The site on PhnG, a subunit of the bacterial carbon-phosphorus lyase complex, poses a problem of mixed chemistry. Its strands expose valine, methionine and tyrosine side chains among arginines and glutamates, with helices and loops alongside. A binder has to cover nonpolar surface while leaving the nearby charges either paired or in water.

Target sequence: MTGARDSDTLSTLARAEAARIKEFAETLLAALPGVTVLHSRTGLVMVPMRDTAGGTSFHLGEVLVSEAHVRRDGVEGYGMRRGRDLEAAMAMALVDLALASGVEAARCRAFCDDEAARQAACDRDTLRRVEATRIDMETF

The starting design is a minibinder of 74 residues that meets the site with its own strands.

Starting sequence: HHERRLYVYRREVRDSDGSIGTLIFVIDDDDNMTFIYVAPKDKYTEKFKDGKLIVTVIVDGKPVIHIFNAEVPN

Every structure here is modelled, and every effect on binding is a computed judgement of the interface rather than a measurement. Each variant is made from the baseline, meaning the best design so far, and is compared with it.

## Variant 1: Glu3Leu

Glu3Leu: no predicted change in binding. Position 3 lies in a loop near the binder's amino terminus, where neither glutamate nor leucine keeps a lasting contact with the target. The new nonpolar side chain apparently finds nothing to cover, and the starting design remains the baseline.

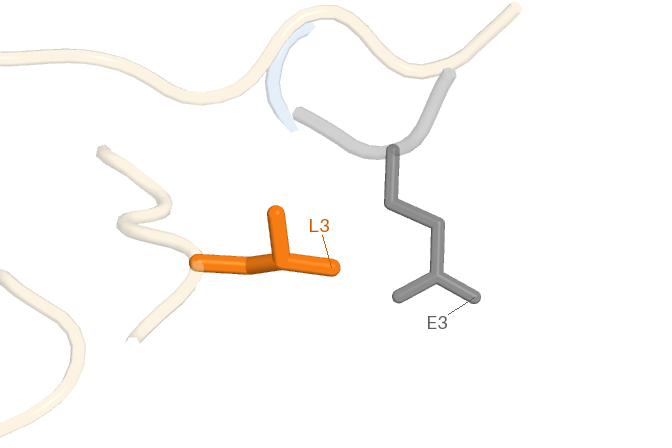
Glu3Leu, with the old binder laid onto the new pose, the old side chain gray and the new one orange; target residues are blue in close-ups, but none is near enough to appear here. In every panel, a dashed line is a polar contact in that particular model; the description keeps to bonds found in a majority of the models.

## Variant 2: Glu3Ser

Carrying Glu3Ser, the modelled complex appears about as stable as the baseline. Serine also stays out of steady reach of the target. Acidic, nonpolar and small polar side chains all fare alike, which suggests that this loop position has little say in the interface. Glu3 stays.

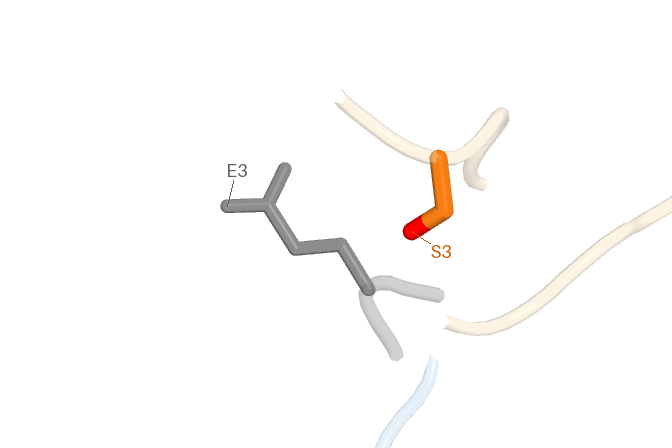
Glu3Ser, with the old binder superposed on the new pose and no target residue close enough to draw.

## Variant 3: Arg14Ala

The binder with Arg14Ala is predicted to be a hit comparable to the baseline. In the binder's first strand, Arg14 rests against target Glu76 and forms a hydrogen bond with it, backbone to backbone. Alanine preserves both interactions, although the pose shifts. The position probably works through its main chain, which would make the long basic side chain dispensable. The replacement is not kept.

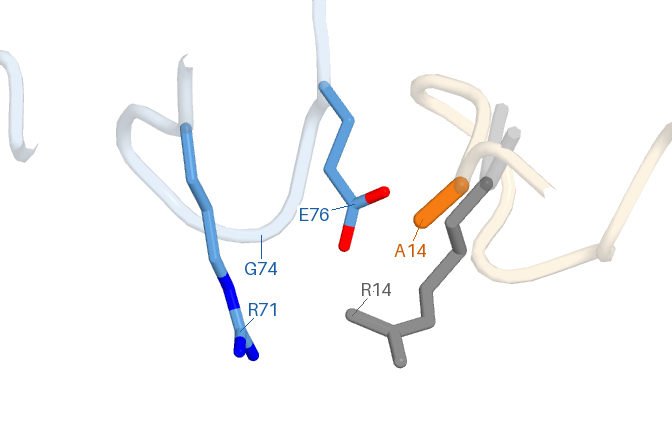
Arg14Ala beside target Arg71, Gly74 and Glu76.

## Variant 4: Leu23Tyr

Leu23Tyr: essentially no change in computed binding. Leu23, in the binder's second strand, lies against target Tyr78. In a shifted pose, tyrosine retains that contact, extends to target Arg5, Leu10 and Asp96, and forms hydrogen bonds with the arginine and the aspartate. These additions bring no advantage, perhaps because the new bonds only repay the cost of taking polar groups out of water. Leu23 stays.

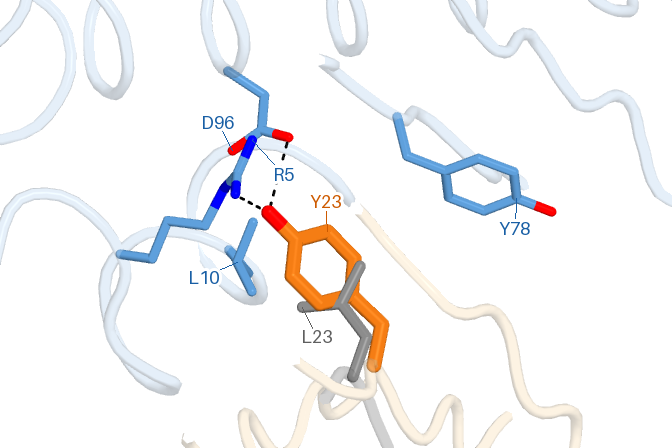
Leu23Tyr among target Arg5, Leu10, Tyr78 and Asp96.

## Variant 5: Tyr9Val

Carrying Tyr9Val, the predicted complex appears more stable than the baseline. At this first-strand position, both side chains touch target Val45 and Met80. The pose shifts, and binder Arg14 picks up a contact with target Gly74. Valine favors strand geometry and can meet this nonpolar patch without a bulky ring or a hydroxyl to accommodate, so it may let the surfaces settle together more easily. Val9 is carried forward.

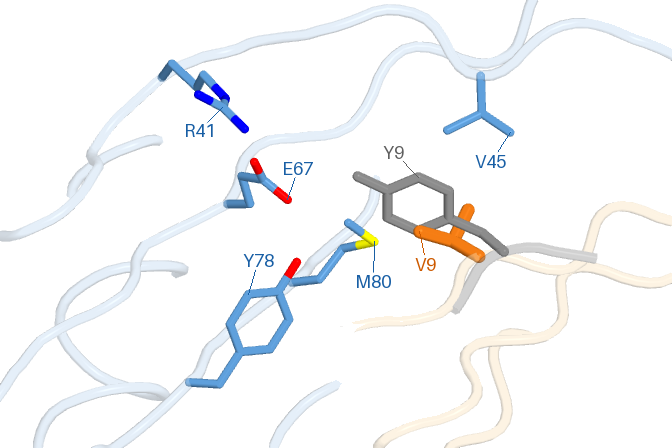
Tyr9Val with target Arg41, Val45, Glu67, Tyr78 and Met80.

## Variant 6: Ser16Ala and Phe35Val

The binder with Ser16Ala and Phe35Val is a far stronger predicted hit than the baseline. Loop position 16 only grazes the target, near Val75 and Ala100, with either side chain. In the binder's third strand, Phe35 contacts target Leu10, Ala14, Tyr78 and Met92, whereas valine sits on just the helix residues Leu10 and Ser11. The backbone hydrogen bond to Ser11 persists.

Elsewhere, binder Leu6 meets target Met49, binder Val13 meets target Gly77, and binder Asp28 gains a backbone hydrogen bond to target Arg82. Binder Arg14 and Met33 lose touch with target Gly74 and Arg82, respectively. A smaller residue against the helix may let the whole sheet seat better, but neither replacement is tested alone. Both enter the baseline.

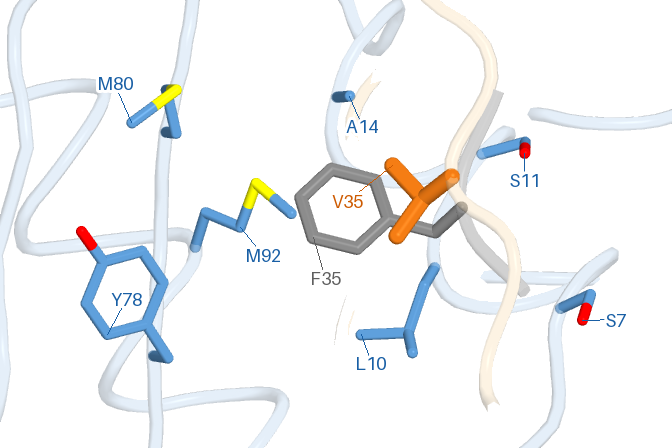
Phe35Val with nearby target residues, including Leu10, Ser11, Ala14, Tyr78 and Met92.

## Variant 7: Phe25Leu and Tyr37Glu

Phe25Leu with Tyr37Glu: a far worse binder by prediction. In the second strand, leucine keeps the phenylalanine's contacts with target Tyr78 and Met80. In the third, glutamate keeps the tyrosine's contact with target Arg5 and its backbone hydrogen bond to Ser7, but lets go of Asp6. Binder Tyr7 gains a hydrogen bond to the backbone of target Glu62, and binder Val13 moves from target Gly77 to Tyr78. Exchanging a broad ring for a carboxylate near the acidic Asp6 is a plausible cost, though the two replacements cannot be separated. Neither is kept.

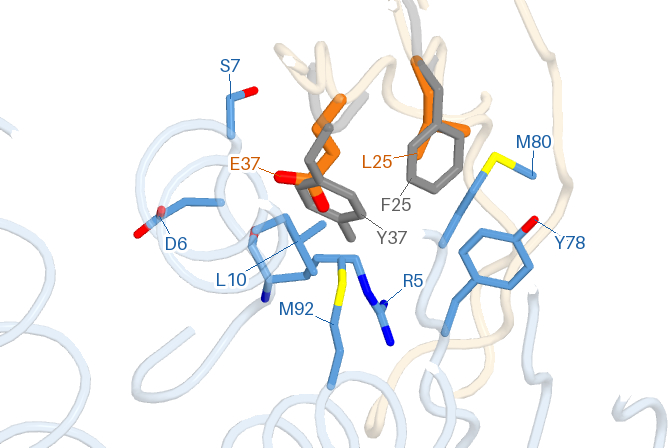
Tyr37Glu and Phe25Leu with target residues including Arg5, Asp6, Ser7, Tyr78 and Met80.

## Variant 8: Ile27Arg and Tyr37Glu

Carrying Ile27Arg and Tyr37Glu, the computed complex appears far less stable than the baseline. Beforehand, Ile27 in the binder's second strand covers target Val63, and binder Tyr37 lies along target Arg5, Asp6 and Ser7. The variant cannot be placed reliably on the target, so its contacts are unknown. A charge facing valine would be expected to be costly. Tyr37Glu also comes under suspicion for appearing in another large loss, but it is not isolated. The baseline stands.

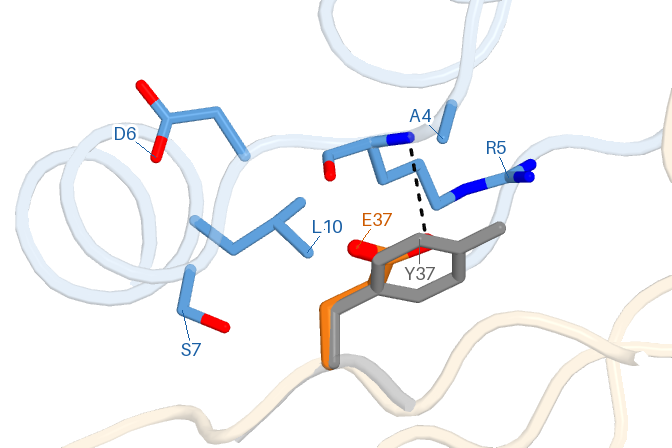
Tyr37Glu with target Ala4, Arg5, Asp6, Ser7 and Leu10.

## Variant 9: Val13Trp and Phe25Trp

The binder with Val13Trp and Phe25Trp is predicted to be a far weaker hit than the baseline. First-strand Val13 touches target Arg5, Glu76 and Gly77; tryptophan gives up Gly77 and reaches Tyr78 and Asp96. Binder Trp25 stays on target Tyr78 and Met80 and adds a hydrogen bond to the Met80 backbone. However, binder Arg14 loses its backbone hydrogen bonding to target Glu76, and binder Leu6 leaves target Met49. One or both large rings may hold the paired strands apart. Both replacements are dropped.

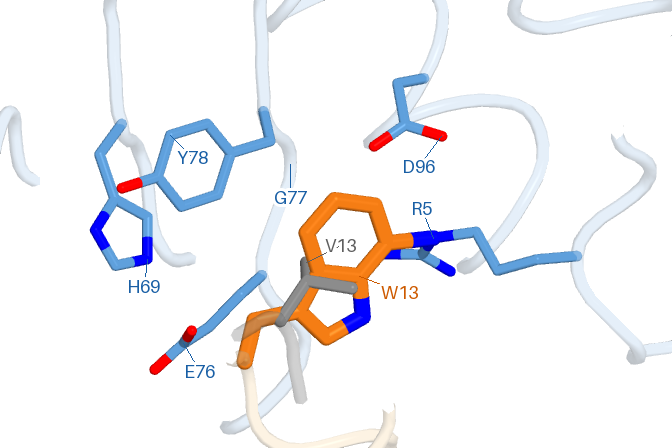
Val13Trp among target Arg5, His69, Glu76, Gly77, Tyr78 and Asp96.

## Variant 10: Arg11Phe

Arg11Phe: a worse predicted binder. From the first strand, Arg11 forms a salt bridge with target Glu67 and both touches and hydrogen-bonds to target Tyr78. Phenylalanine retains only the packing against Tyr78. Binder Phe25 gains target Met92, but binder Leu6, Val13 and Ile27 lose target Met49, Gly77 and Val63, respectively. The arginine's polar partnerships seem to outweigh any repulsion from nearby target Arg41, and Arg11 stays.

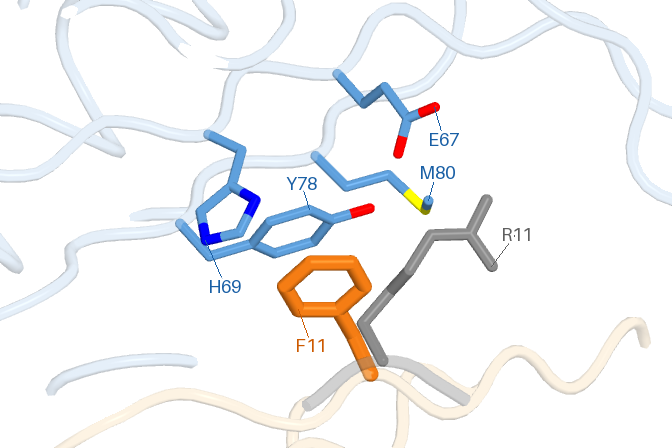
Arg11Phe with target Glu67, His69, Tyr78 and Met80.

## Variant 11: Lys47Glu

Carrying Lys47Glu, the modelled complex appears more stable than the baseline. Neither side chain at this fourth-strand position engages the target consistently, and binder Leu6 and Phe48 both lose contact with target Met49. The contacts do not explain the gain. Reversing the charge might help the binder's own fold or its longer-range electrostatics, but that is conjecture. Glu47 joins the baseline.

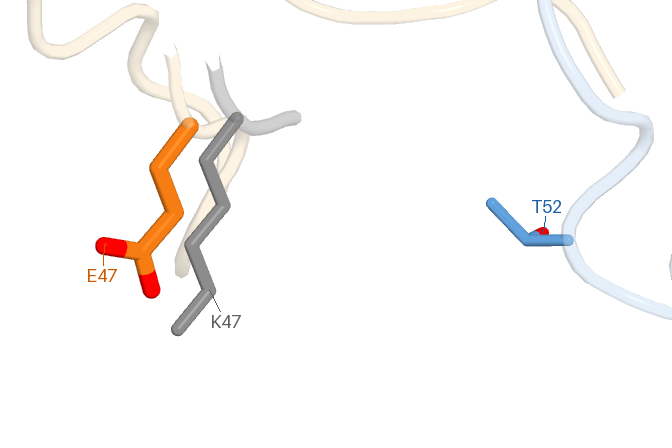
Lys47Glu with target Thr52.

## Variant 12: Val13Asp

The binder with Val13Asp is a far weaker computed hit than the baseline. Valine fits against target Arg5, Glu76 and Gly77. Aspartate forms a salt bridge with that arginine and touches target His69, but it also brings a negative charge close to Glu76. Binder Tyr7 and Tyr37 lose target Val45 and Asp6, respectively, while binder Arg11 gains target Met80. Repulsion, the cost of burying a carboxylate and aspartate's poor fit to strands probably outweigh the salt bridge. Val13 stays.

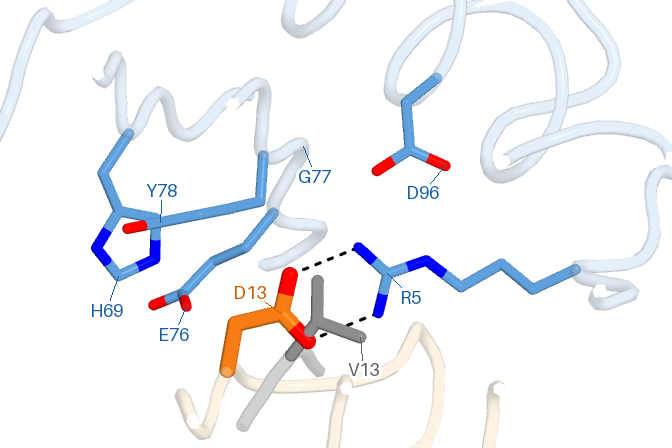
Val13Asp among target Arg5, His69, Glu76, Gly77, Tyr78 and Asp96.

## Variant 13: Arg5Asn

Arg5Asn: a better binder by prediction. The binder's own Arg5, in the loop before its first strand, donates a hydrogen bond to the backbone of target Leu60. Asparagine instead rests on target Pro48 and hydrogen-bonds to Arg50. Binder Leu6 now pairs its backbone with target Met49, binder Tyr7 reaches Pro48, and binder Phe48 regains Met49. A short, neutral amide plausibly suits this arginine-bearing target loop better than another positive charge does. Asn5 is carried forward.

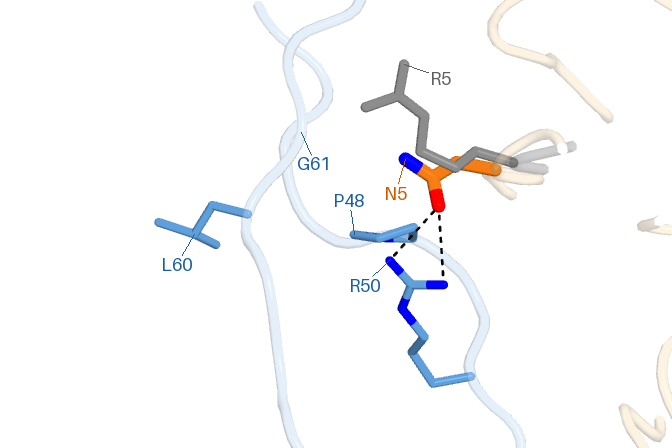
Binder Arg5Asn with target Pro48, Arg50, Leu60 and Gly61.

## Variant 14: Arg4Lys and Tyr7Ala

Carrying Arg4Lys and Tyr7Ala, the predicted complex appears less stable than the baseline. Loop position 4 has no persistent target contact with either side chain. First-strand Tyr7 spreads across target Val45, Met46, Val47, Pro48, Gly61 and Val63, whereas alanine merely brushes the valines. Binder Asn5 also leaves Pro48, and the backbone bond between binder Leu6 and target Met49 disappears. Uncovering this largely nonpolar patch is the likelier cause, although the replacements are only tested together. Neither is kept.

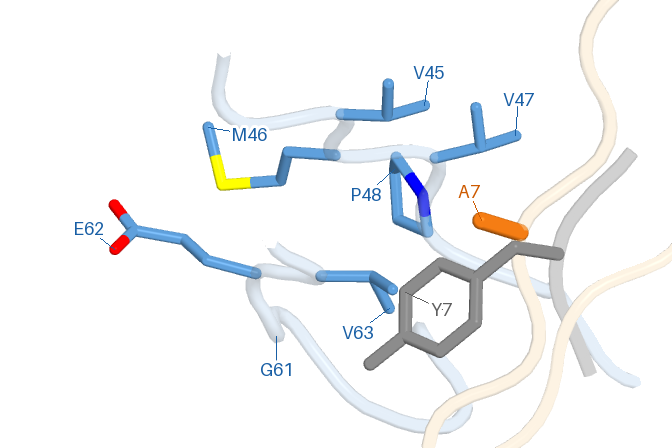
Tyr7Ala with target Val45 through Pro48 and Gly61 through Val63.

## Variant 15: Lys49Tyr

The binder with Lys49Tyr is expected to be a hit comparable to the baseline. Fourth-strand Lys49 has a glancing contact with target Asp51, and tyrosine finds no regular partner. Binder Phe25 gains target Met92, binder Asn5 and Tyr7 slip off target Pro48, and binder Leu6 loses its backbone bond to target Met49. Since the outcome hardly moves, those lost contacts may be individually expendable. Lys49 stays.

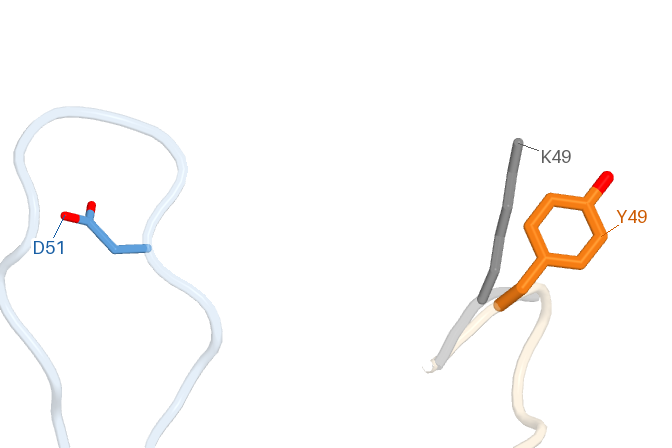
Lys49Tyr near target Asp51.

## Variant 16: Asn5Tyr and Asp30Gln

Asn5Tyr with Asp30Gln: a worse binder in the model. Tyrosine gives up the asparagine's contacts with target Pro48 and Arg50 and lies on target Leu60 and Gly61. In another binder loop, Asp30 skims target Arg82, while glutamine holds no contact. The pose shifts, binder Leu6 unpairs from target Met49, and binder Tyr7 loses target Met46 and Pro48. The result fits a preference for a small polar residue at position 5, though removing a negative charge near Arg82 could also contribute. The baseline is unchanged.

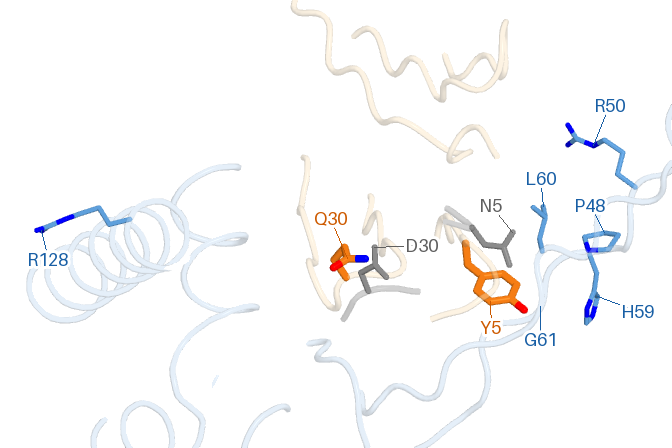
Asn5Tyr and Asp30Gln with target Pro48, Arg50, His59, Leu60, Gly61 and Arg128.

## Variant 17: Phe25Ile

Carrying Phe25Ile, the computed complex appears about as stable as the baseline. Isoleucine covers target Tyr78 and Met80 as phenylalanine does, so an aromatic ring seems unnecessary here. Binder Asn5 and Tyr7 again leave target Pro48, and binder Leu6 loses its bond to target Met49, without evident cost. This tolerance points indirectly toward Tyr37Glu as the problem in variant 7, although leucine and isoleucine need not behave alike. Phe25 stays.

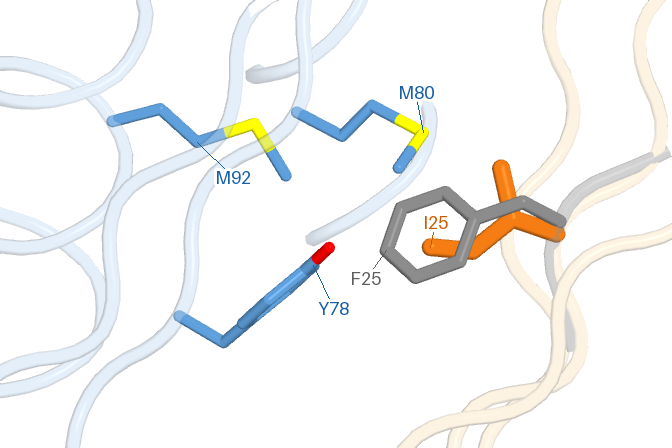
Phe25Ile with target Tyr78, Met80 and Met92.

## Variant 18: Val8Ala

The binder with Val8Ala is a weaker predicted hit than the baseline. First-strand Val8 leans on target Met49, whereas alanine makes only faint contact with target Val47. Neighboring binder Tyr7 loses target Val45 and Pro48. Binder Asp50 is no longer close to the like-charged target Asp51, but any relief is insufficient. Valine probably supplies nonpolar contact and also steadies the strand that presents Tyr7. Val8 stays.

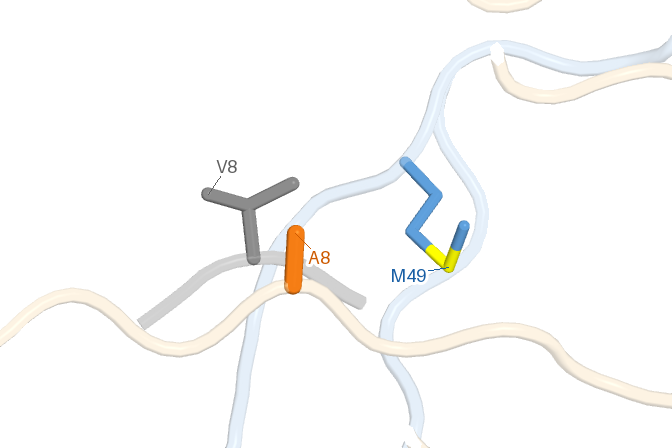
Val8Ala beside target Met49.

## The resulting design

The best design is variant 13, which carries Arg5Asn, Tyr9Val, Ser16Ala, Phe35Val and Lys47Glu. It is predicted to bind far better than the starting design, and its interface is modelled with confidence.

Final sequence: HHERNLYVVRREVRDADGSIGTLIFVIDDDDNMTVIYVAPKDKYTEEFKDGKLIVTVIVDGKPVIHIFNAEVPN

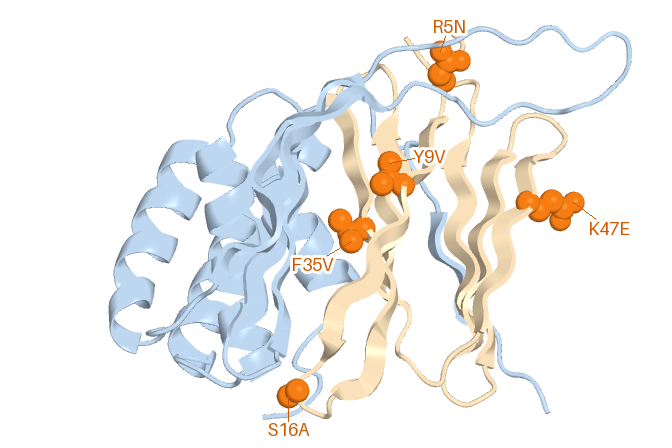
The whole final complex, with the target pale blue, the binder pale orange and the side chains that differ from the start as orange spheres.

## What this target wants from a binder

The predictions favor a sheet that lays nonpolar side chains over target Val45, Val47, Met49, Val63, Tyr78 and Met80. On the binder, that means a broad ring at position 7, valines at 8 and 9, phenylalanine or isoleucine at 25, and isoleucine retained at 27. Compact valine is favored at 13, and also at 35 against the target helix, where it is tested only alongside Ala16.

Around this center, the favored designs pair the backbone of binder position 14 with target Glu76, set binder Arg11 against target Glu67 and Tyr78, and offer a small neutral amide at binder position 5 to target Arg50. They keep binder Tyr37 beside target Arg5 and Asp6. Glutamate is preferred to lysine at binder position 47 for reasons the contacts do not reveal, while the replacements tried at 3, 14, 23 and 49 make little difference.

The predictions argue against aspartate at binder position 13, phenylalanine at 11 and alanine at 8. With less certainty, because the replacements come in pairs, they also disfavor charges at 27 and 37, tryptophans at 13 and 25, tyrosine at 5 and alanine at 7. Overall, they favor side chains that match the local space and charge over those that simply reach more of the target.